Side chains at the interface of a minibinder and a GxxExxY protein

The starting design was an 89-residue minibinder, modelled with its strand paired to a target strand and its helices lying against the neighbouring surface. The target was a GxxExxY protein from unclassified Bacteroidota. All structures and statements about binding here came from computation, not from experiment.

Target sequence: MQALYKVVFNRAGLRTTKMKPLVRRNDLVFHELSYQLVGYAYEMFDELGPGYSEKTYQTYALLLRKNNHKYEKQVYYPVRFKNEIISRGFLDFQVEEKVIVELKKNELFSKTHIEQVLNYLVRTKLKLAILFNFTKHGVRFKRIVNINQTVSP

Starting binder sequence: MLEKLLDLLQPGGDDEYVITEEVMDFVQENGEALTEMYLNGPEEVQKFLKSLWVLLQYVQSVDELDEEEMEEAAEEAAEVFDLADKLKQ

Modelled complex:
């Protein structure tokens, strides 16, 4: 238990007092593919600028094709309640049968969207999703890792 | 197994929620069992684990959170610890 690193959240002022943060390297999950997928988002942003449109979606797909990635578009994601399908959803891409990629319309990564993506990863035993926002200030992204799974190099 | 996870989620002090490396290690070491409870466990346990999973995403990226994300992480931490307290009863 000695020398534990920790993250502290302060409810009163939303100011954090942190000991050295405990960081798991999300970028190590499928490291090479993960970095390529982020690179394509930056390349796309350089071409299209901020925002989201059908052109954004199609340009990302083009980058996947030009770099010879296997991928599926509009991945079916049923929403379940007590093993019943109660609604239908779709994720933007699944790349190399390994990584989910979501191109976001909003500037924030909502709790609801993160939770939906995590639920999908857990149900399918996928290990990584990457969410992208294309803002006025640049590319923002978040790697979401199925934390009950570890990946060897 | 759930009881040990709940024991690891102790408040740090007044107005503080603390996530330690031990929580992260426990979740990884017990991944199969926690996945089963996440998907098929009692409703209150599922709710707790789903909230915990979201919180741990913020913890893993804490160096990259902006102000709004930090506020959301703090709110999620409050919910996780509230749910944990209810489960300890």

Binder Tyr17, Ile19 and Glu21 made backbone hydrogen bonds to target Phe9, Val7 and Tyr5. The binder's third and fourth helices gathered around target Phe9, while its second and third covered target Leu118, Val122 and Ile147. Salt bridges joined binder Asp25, Asp66, Glu69 and Glu76 to target Arg24, Arg140, Lys142 and Lys111, respectively. Each round made substitutions in the binder, starting from the best design so far and being judged against it.

In round 1, p.Met24Gln left the ranking about the same. The methionine, in the second helix, had only grazed target Leu22 and Arg24, whereas glutamine formed a hydrogen bond to target Tyr5. A polar group gives up water to make such a bond, which may explain the lack of gain. Methionine stayed.

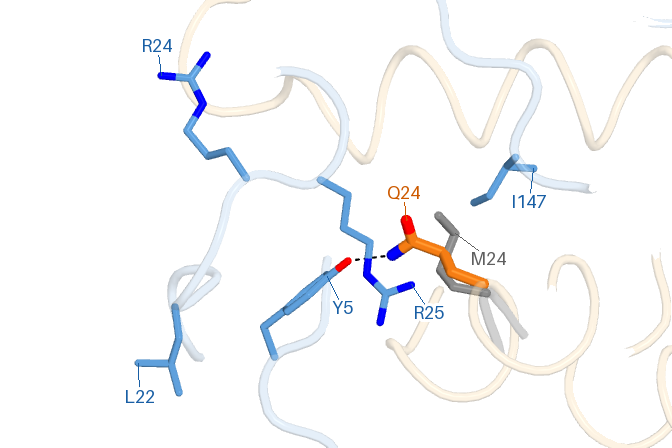
The p.Met24Gln site, with the old side chain gray, the new one orange, and target residues including Tyr5, Leu22 and Arg24 blue. The close-ups each come from a single predicted structure, whose polar contacts are dashed; some don't hold up in repeat predictions, and the text doesn't count them.

Round 2 combined p.Asp25Arg + p.Lys50Gly + p.Glu71Gln and was predicted to bind worse. Reversing the charge at binder position 25 removed the salt bridge to target Arg24. Glycine at position 50 may have loosened the third helix, and glutamine at 71 only brushed the target around Arg11. The lost salt bridge was a plausible cause, though it was not tested alone, and the set was dropped.

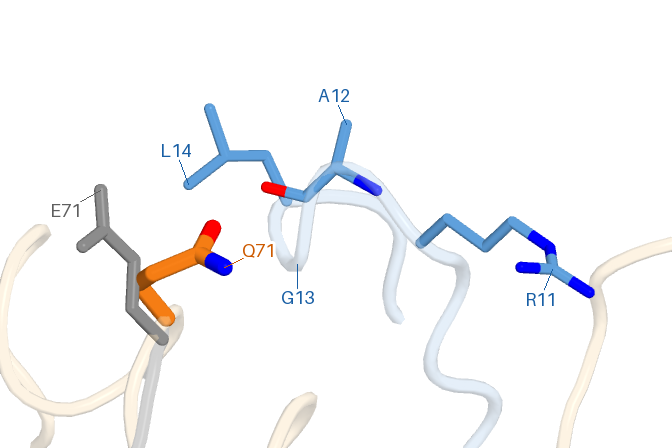
The p.Glu71Gln substitution beside target Arg11, Ala12, Gly13 and Leu14.

With p.Tyr17Trp, round 3 ranked level with the starting design. Tryptophan preserved the strand's backbone bond and packing with target Phe9, but exchanged the tyrosine's contacts with target Arg11 for packing against Asn10. Backbone pairing probably mattered more here than the choice of ring, and tyrosine remained.

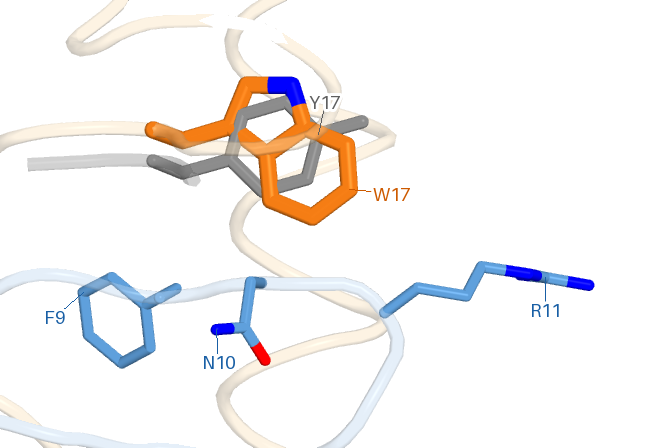
The p.Tyr17Trp substitution with target Phe9, Asn10 and Arg11.

Round 4, p.Leu55His, made no appreciable difference to predicted binding. Histidine in the third helix lay against target Phe9 as leucine had, although some other contacts disappeared, including that of binder Val59 with the same ring. The site seemed to tolerate a more polar residue without benefiting, so leucine was retained.

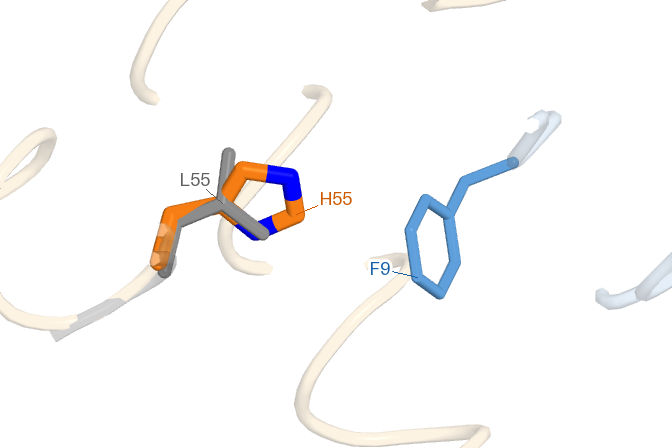
The p.Leu55His substitution next to target Phe9.

Round 5 introduced p.Glu16Tyr + p.Tyr58Gln + p.Gln60Ala and ranked far lower. Beforehand, binder Glu16 had rested on target Val8, binder Tyr58 had lightly touched target Ile114, and binder Gln60 had skimmed target Asn26 and Ile147. The variant could not be placed reliably on the target, leaving no new contacts to explain the loss, and it was discarded.

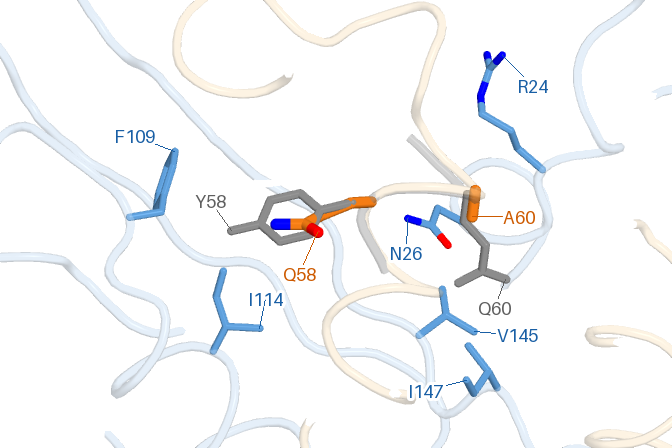
The p.Gln60Ala and p.Tyr58Gln sites with target residues including Asn26, Ile114 and Ile147.

In round 6, p.Gln60Ile was predicted to bind better. Where glutamine had made only glancing contact from the third helix, isoleucine packed against target Asn26 and Ile147, and binder Gln28 also gained contact with target Val151. A compact, branched hydrocarbon probably suited this partly nonpolar surface better than a flexible amide. This variant became the best design so far.

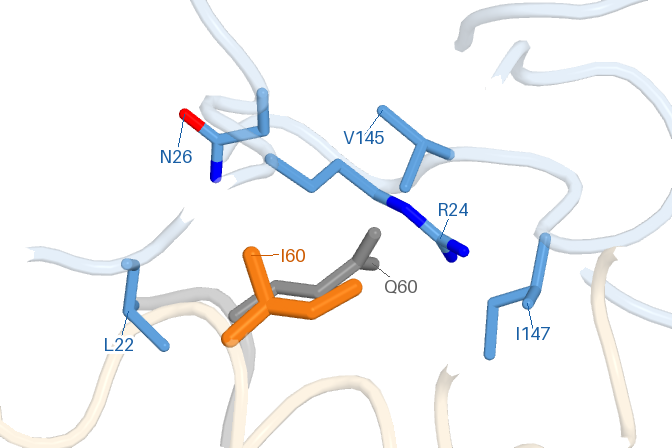
The p.Gln60Ile substitution among target Leu22, Arg24, Asn26, Val145 and Ile147.

Round 7, p.Leu34Gln + p.Tyr38Asn + p.Lys50Glu, was predicted to bind far worse and yielded no dependable arrangement of the complex. Binder Tyr38 had covered target Asn119 and Val122, which the shorter asparagine might not reach. Binder Leu34 had no stable target contact but may have supported the fold, and glutamate at position 50 could have repelled target Glu115. These possibilities could not be separated, and none of the substitutions was kept.

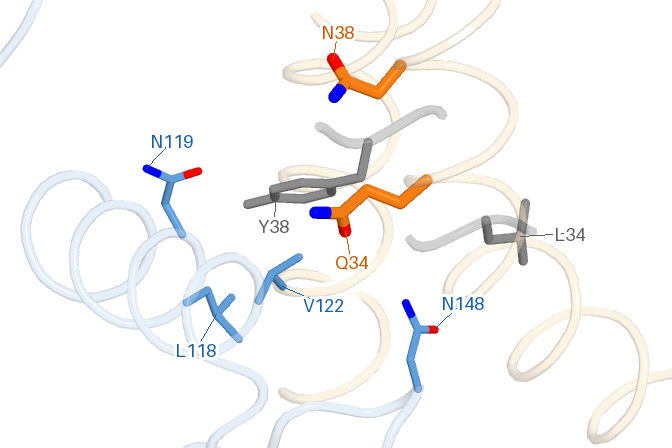
The p.Tyr38Asn and p.Leu34Gln substitutions laid onto the earlier design's pose, with target Leu118, Asn119, Val122 and Asn148.

The ranking held steady after p.Ala74Tyr in round 8. Alanine in the fourth helix had scarcely reached the target, while tyrosine packed against target Phe9, Asn10 and Arg11. However, binder Tyr17 lost its hydrogen bond to target Arg11, and binder Gln28 lost packing contacts. Gains and losses may have cancelled, and the best design so far was unchanged.

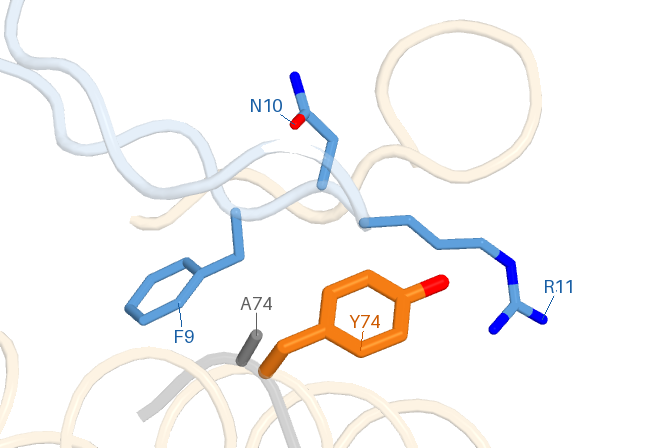
The p.Ala74Tyr substitution alongside target Phe9, Asn10 and Arg11.

Round 9 brought together p.Lys50Gln + p.Ile60Trp + p.Glu76Arg and ranked much lower. Binder position 50 remained peripheral. Tryptophan kept contact with target Ile147 and bonded to the backbone of target Arg24, but no longer packed against Asn26. Arginine at binder position 76 found a salt bridge to target Glu115, yet placed a positive charge beside target Lys111, the former partner of the glutamate. Repulsion or the bulk of tryptophan could have been responsible, and the variant was set aside.

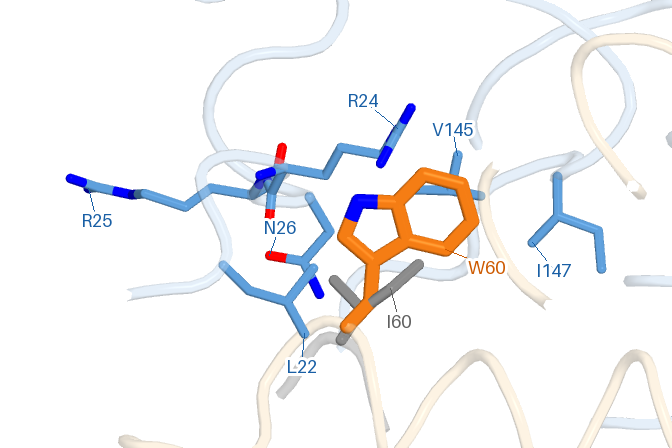
The p.Ile60Trp substitution with target residues including Arg24, Asn26, Val145 and Ile147.

For p.Tyr38Phe + p.Leu39Phe + p.Ile60Met, in round 10, predicted binding was far worse. Without its hydroxyl, binder residue 38 kept its packing with target Val122 but lost that with Asn119. Phenylalanine at 39 met the same target residues as leucine, Val122 and Arg123, and methionine at 60 exchanged target Asn26 for Val145. These modest shifts did not readily explain so large a drop. The set was rejected, a reminder that conservative substitutions need not be harmless together.

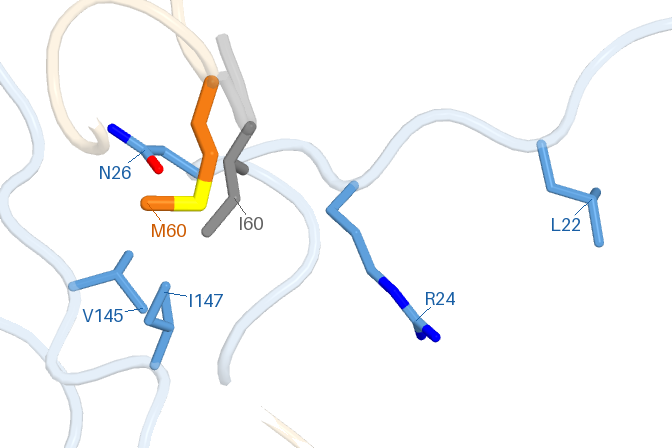
The p.Ile60Met substitution near target Asn26, Val145 and Ile147.

Round 11 tested p.Glu68Met, which ranked about the same. Both side chains lay against target Leu108 from the fourth helix. Glutamate's carbon stem may already have supplied the useful part of that contact, and methionine was not adopted.

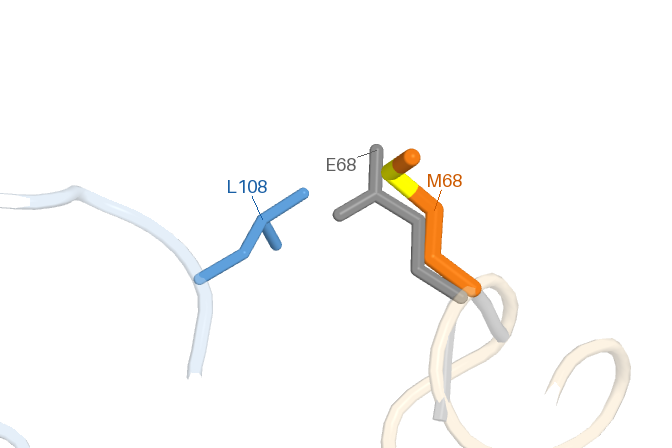
The p.Glu68Met substitution beside target Leu108.

In round 12, p.Gln57Asn + p.Glu72Leu + p.Ala74Tyr ranked higher. The shorter asparagine in the third helix gave up target Leu118 but kept the packing with target Ile144 and the hydrogen bond to the backbone of Val145. Nearby, binder Trp53 and Val54 gained contact with target Ile147 and Ile114, respectively. In the fourth helix, leucine replaced a glutamate that had hardly reached target Phe109 and made a nonpolar contact with target Leu108. Tyrosine again covered target Phe9, Asn10 and Arg11.

Since p.Ala74Tyr alone had been neutral, the gain presumably needed at least one of the other substitutions, perhaps through closer hydrophobic packing. All three were carried forward with Ile60 in the new best design so far.

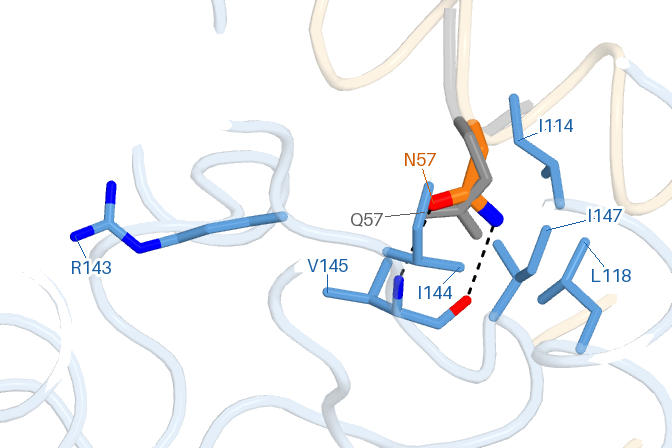
The p.Gln57Asn substitution among target residues including Leu118, Ile144 and Val145.

Round 13, p.Glu32Asp, left predicted binding essentially unchanged. Neither acid made a lasting target contact from this position in the second helix, so shortening the side chain probably had little to act on. Glutamate stayed.

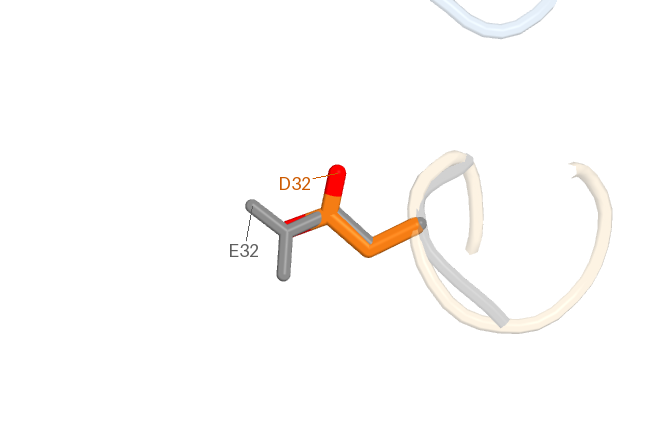
The p.Glu32Asp site, with no target residue close enough to be drawn.

The round 14 variant, p.Asp15Glu + p.Tyr58His + p.Ser61Arg, was predicted to bind worse. Glutamate in the binder loop preserved the salt bridge to target Arg11, and histidine, like the tyrosine before it, made only marginal contact. Arginine replaced a small serine and brought positive charge close to target Lys142, while binder Trp53 lost its packing with target Ile147 and binder Leu72 with target Leu108. Repulsion was a reasonable but unproven explanation, and the set was not kept.

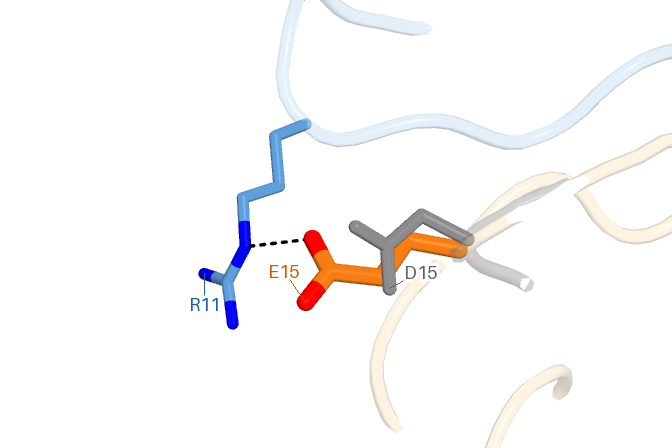
The p.Asp15Glu substitution next to target Arg11.

In round 15, p.Met70Val ranked on a par with the best design so far. Valine maintained the fourth helix's contact with target Leu14 and added one with Gly13. Either nonpolar side chain appeared adequate, and methionine remained.

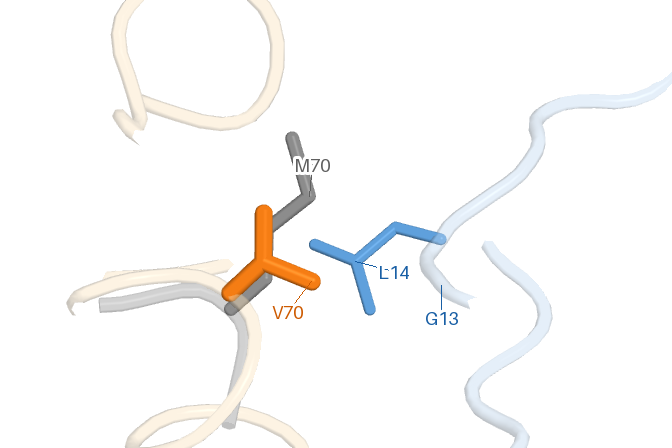
The p.Met70Val substitution with target Gly13 and Leu14.

Round 16 made p.Asp15Thr, with little effect on the ranking. Threonine lost the aspartate's salt bridge and packing with target Arg11, leaving only faint contact. This loop's charge pair therefore seemed dispensable, perhaps because water competed for it. Aspartate was nevertheless retained, as nothing had been gained.

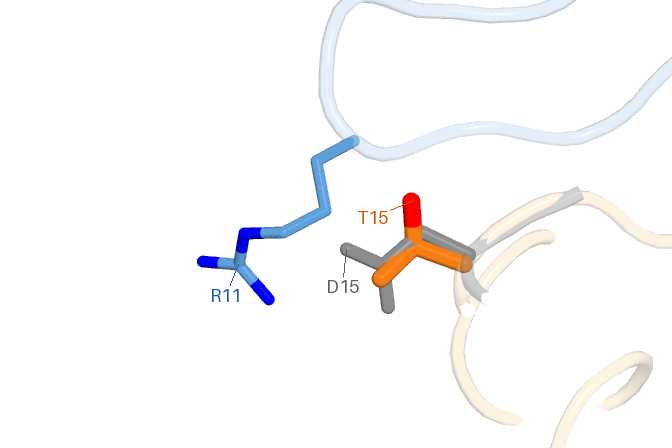
The p.Asp15Thr substitution beside target Arg11.

With p.Tyr17Leu, the round 17 design was predicted to bind about equally well and was not adopted. Leucine made the same backbone hydrogen bond to target Phe9 as tyrosine. Together with the tryptophan result, this suggested that the position contributed mainly through its backbone.

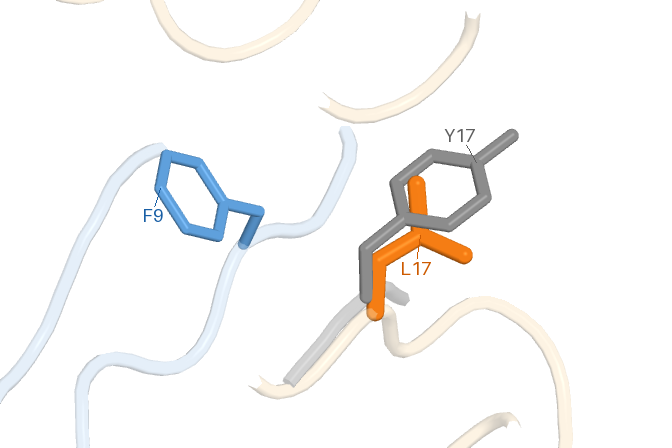
The p.Tyr17Leu substitution next to target Phe9.

The best design overall came from round 12 and carried p.Gln57Asn + p.Gln60Ile + p.Glu72Leu + p.Ala74Tyr. It ranked far higher than the starting design, and its interface was predicted with confidence.

Final binder sequence: MLEKLLDLLQPGGDDEYVITEEVMDFVQENGEALTEMYLNGPEEVQKFLKSLWVLLNYVISVDELDEEEMELAYEEAAEVFDLADKLKQ

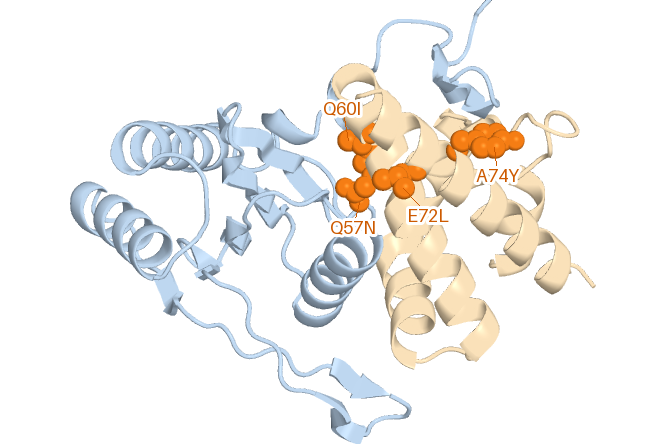
The whole final complex, with the target pale blue, the binder pale orange, and side chains that differ from the start as orange spheres.

The predictions favored a binder that paired its backbone with target Tyr5, Val7 and Phe9 and surrounded the Phe9 ring with nonpolar groups from binder positions 55, 59, 73 and 77. The clearest single preference was for isoleucine over glutamine at binder position 60, beside target Asn26. Binder Asn57, Leu72 and Tyr74 were favored as a group, supplying a short amide for the backbone of target Val145, a hydrocarbon for target Leu108 and a ring for target Phe9. Binder positions 15, 17, 24, 32, 55, 68 and 70 tolerated the single replacements tried.

The predictions also favored keeping binder Tyr38 and Leu39 against target Val122, and acids at binder positions 25 and 76 opposite target Arg24 and Lys111. Evidence on what to avoid came only from combined substitutions and was therefore less certain. It argued against replacing binder Tyr38, Lys50, Tyr58 or Ile60, and against placing arginine opposite the target's positively charged Arg24, Lys111 or Lys142.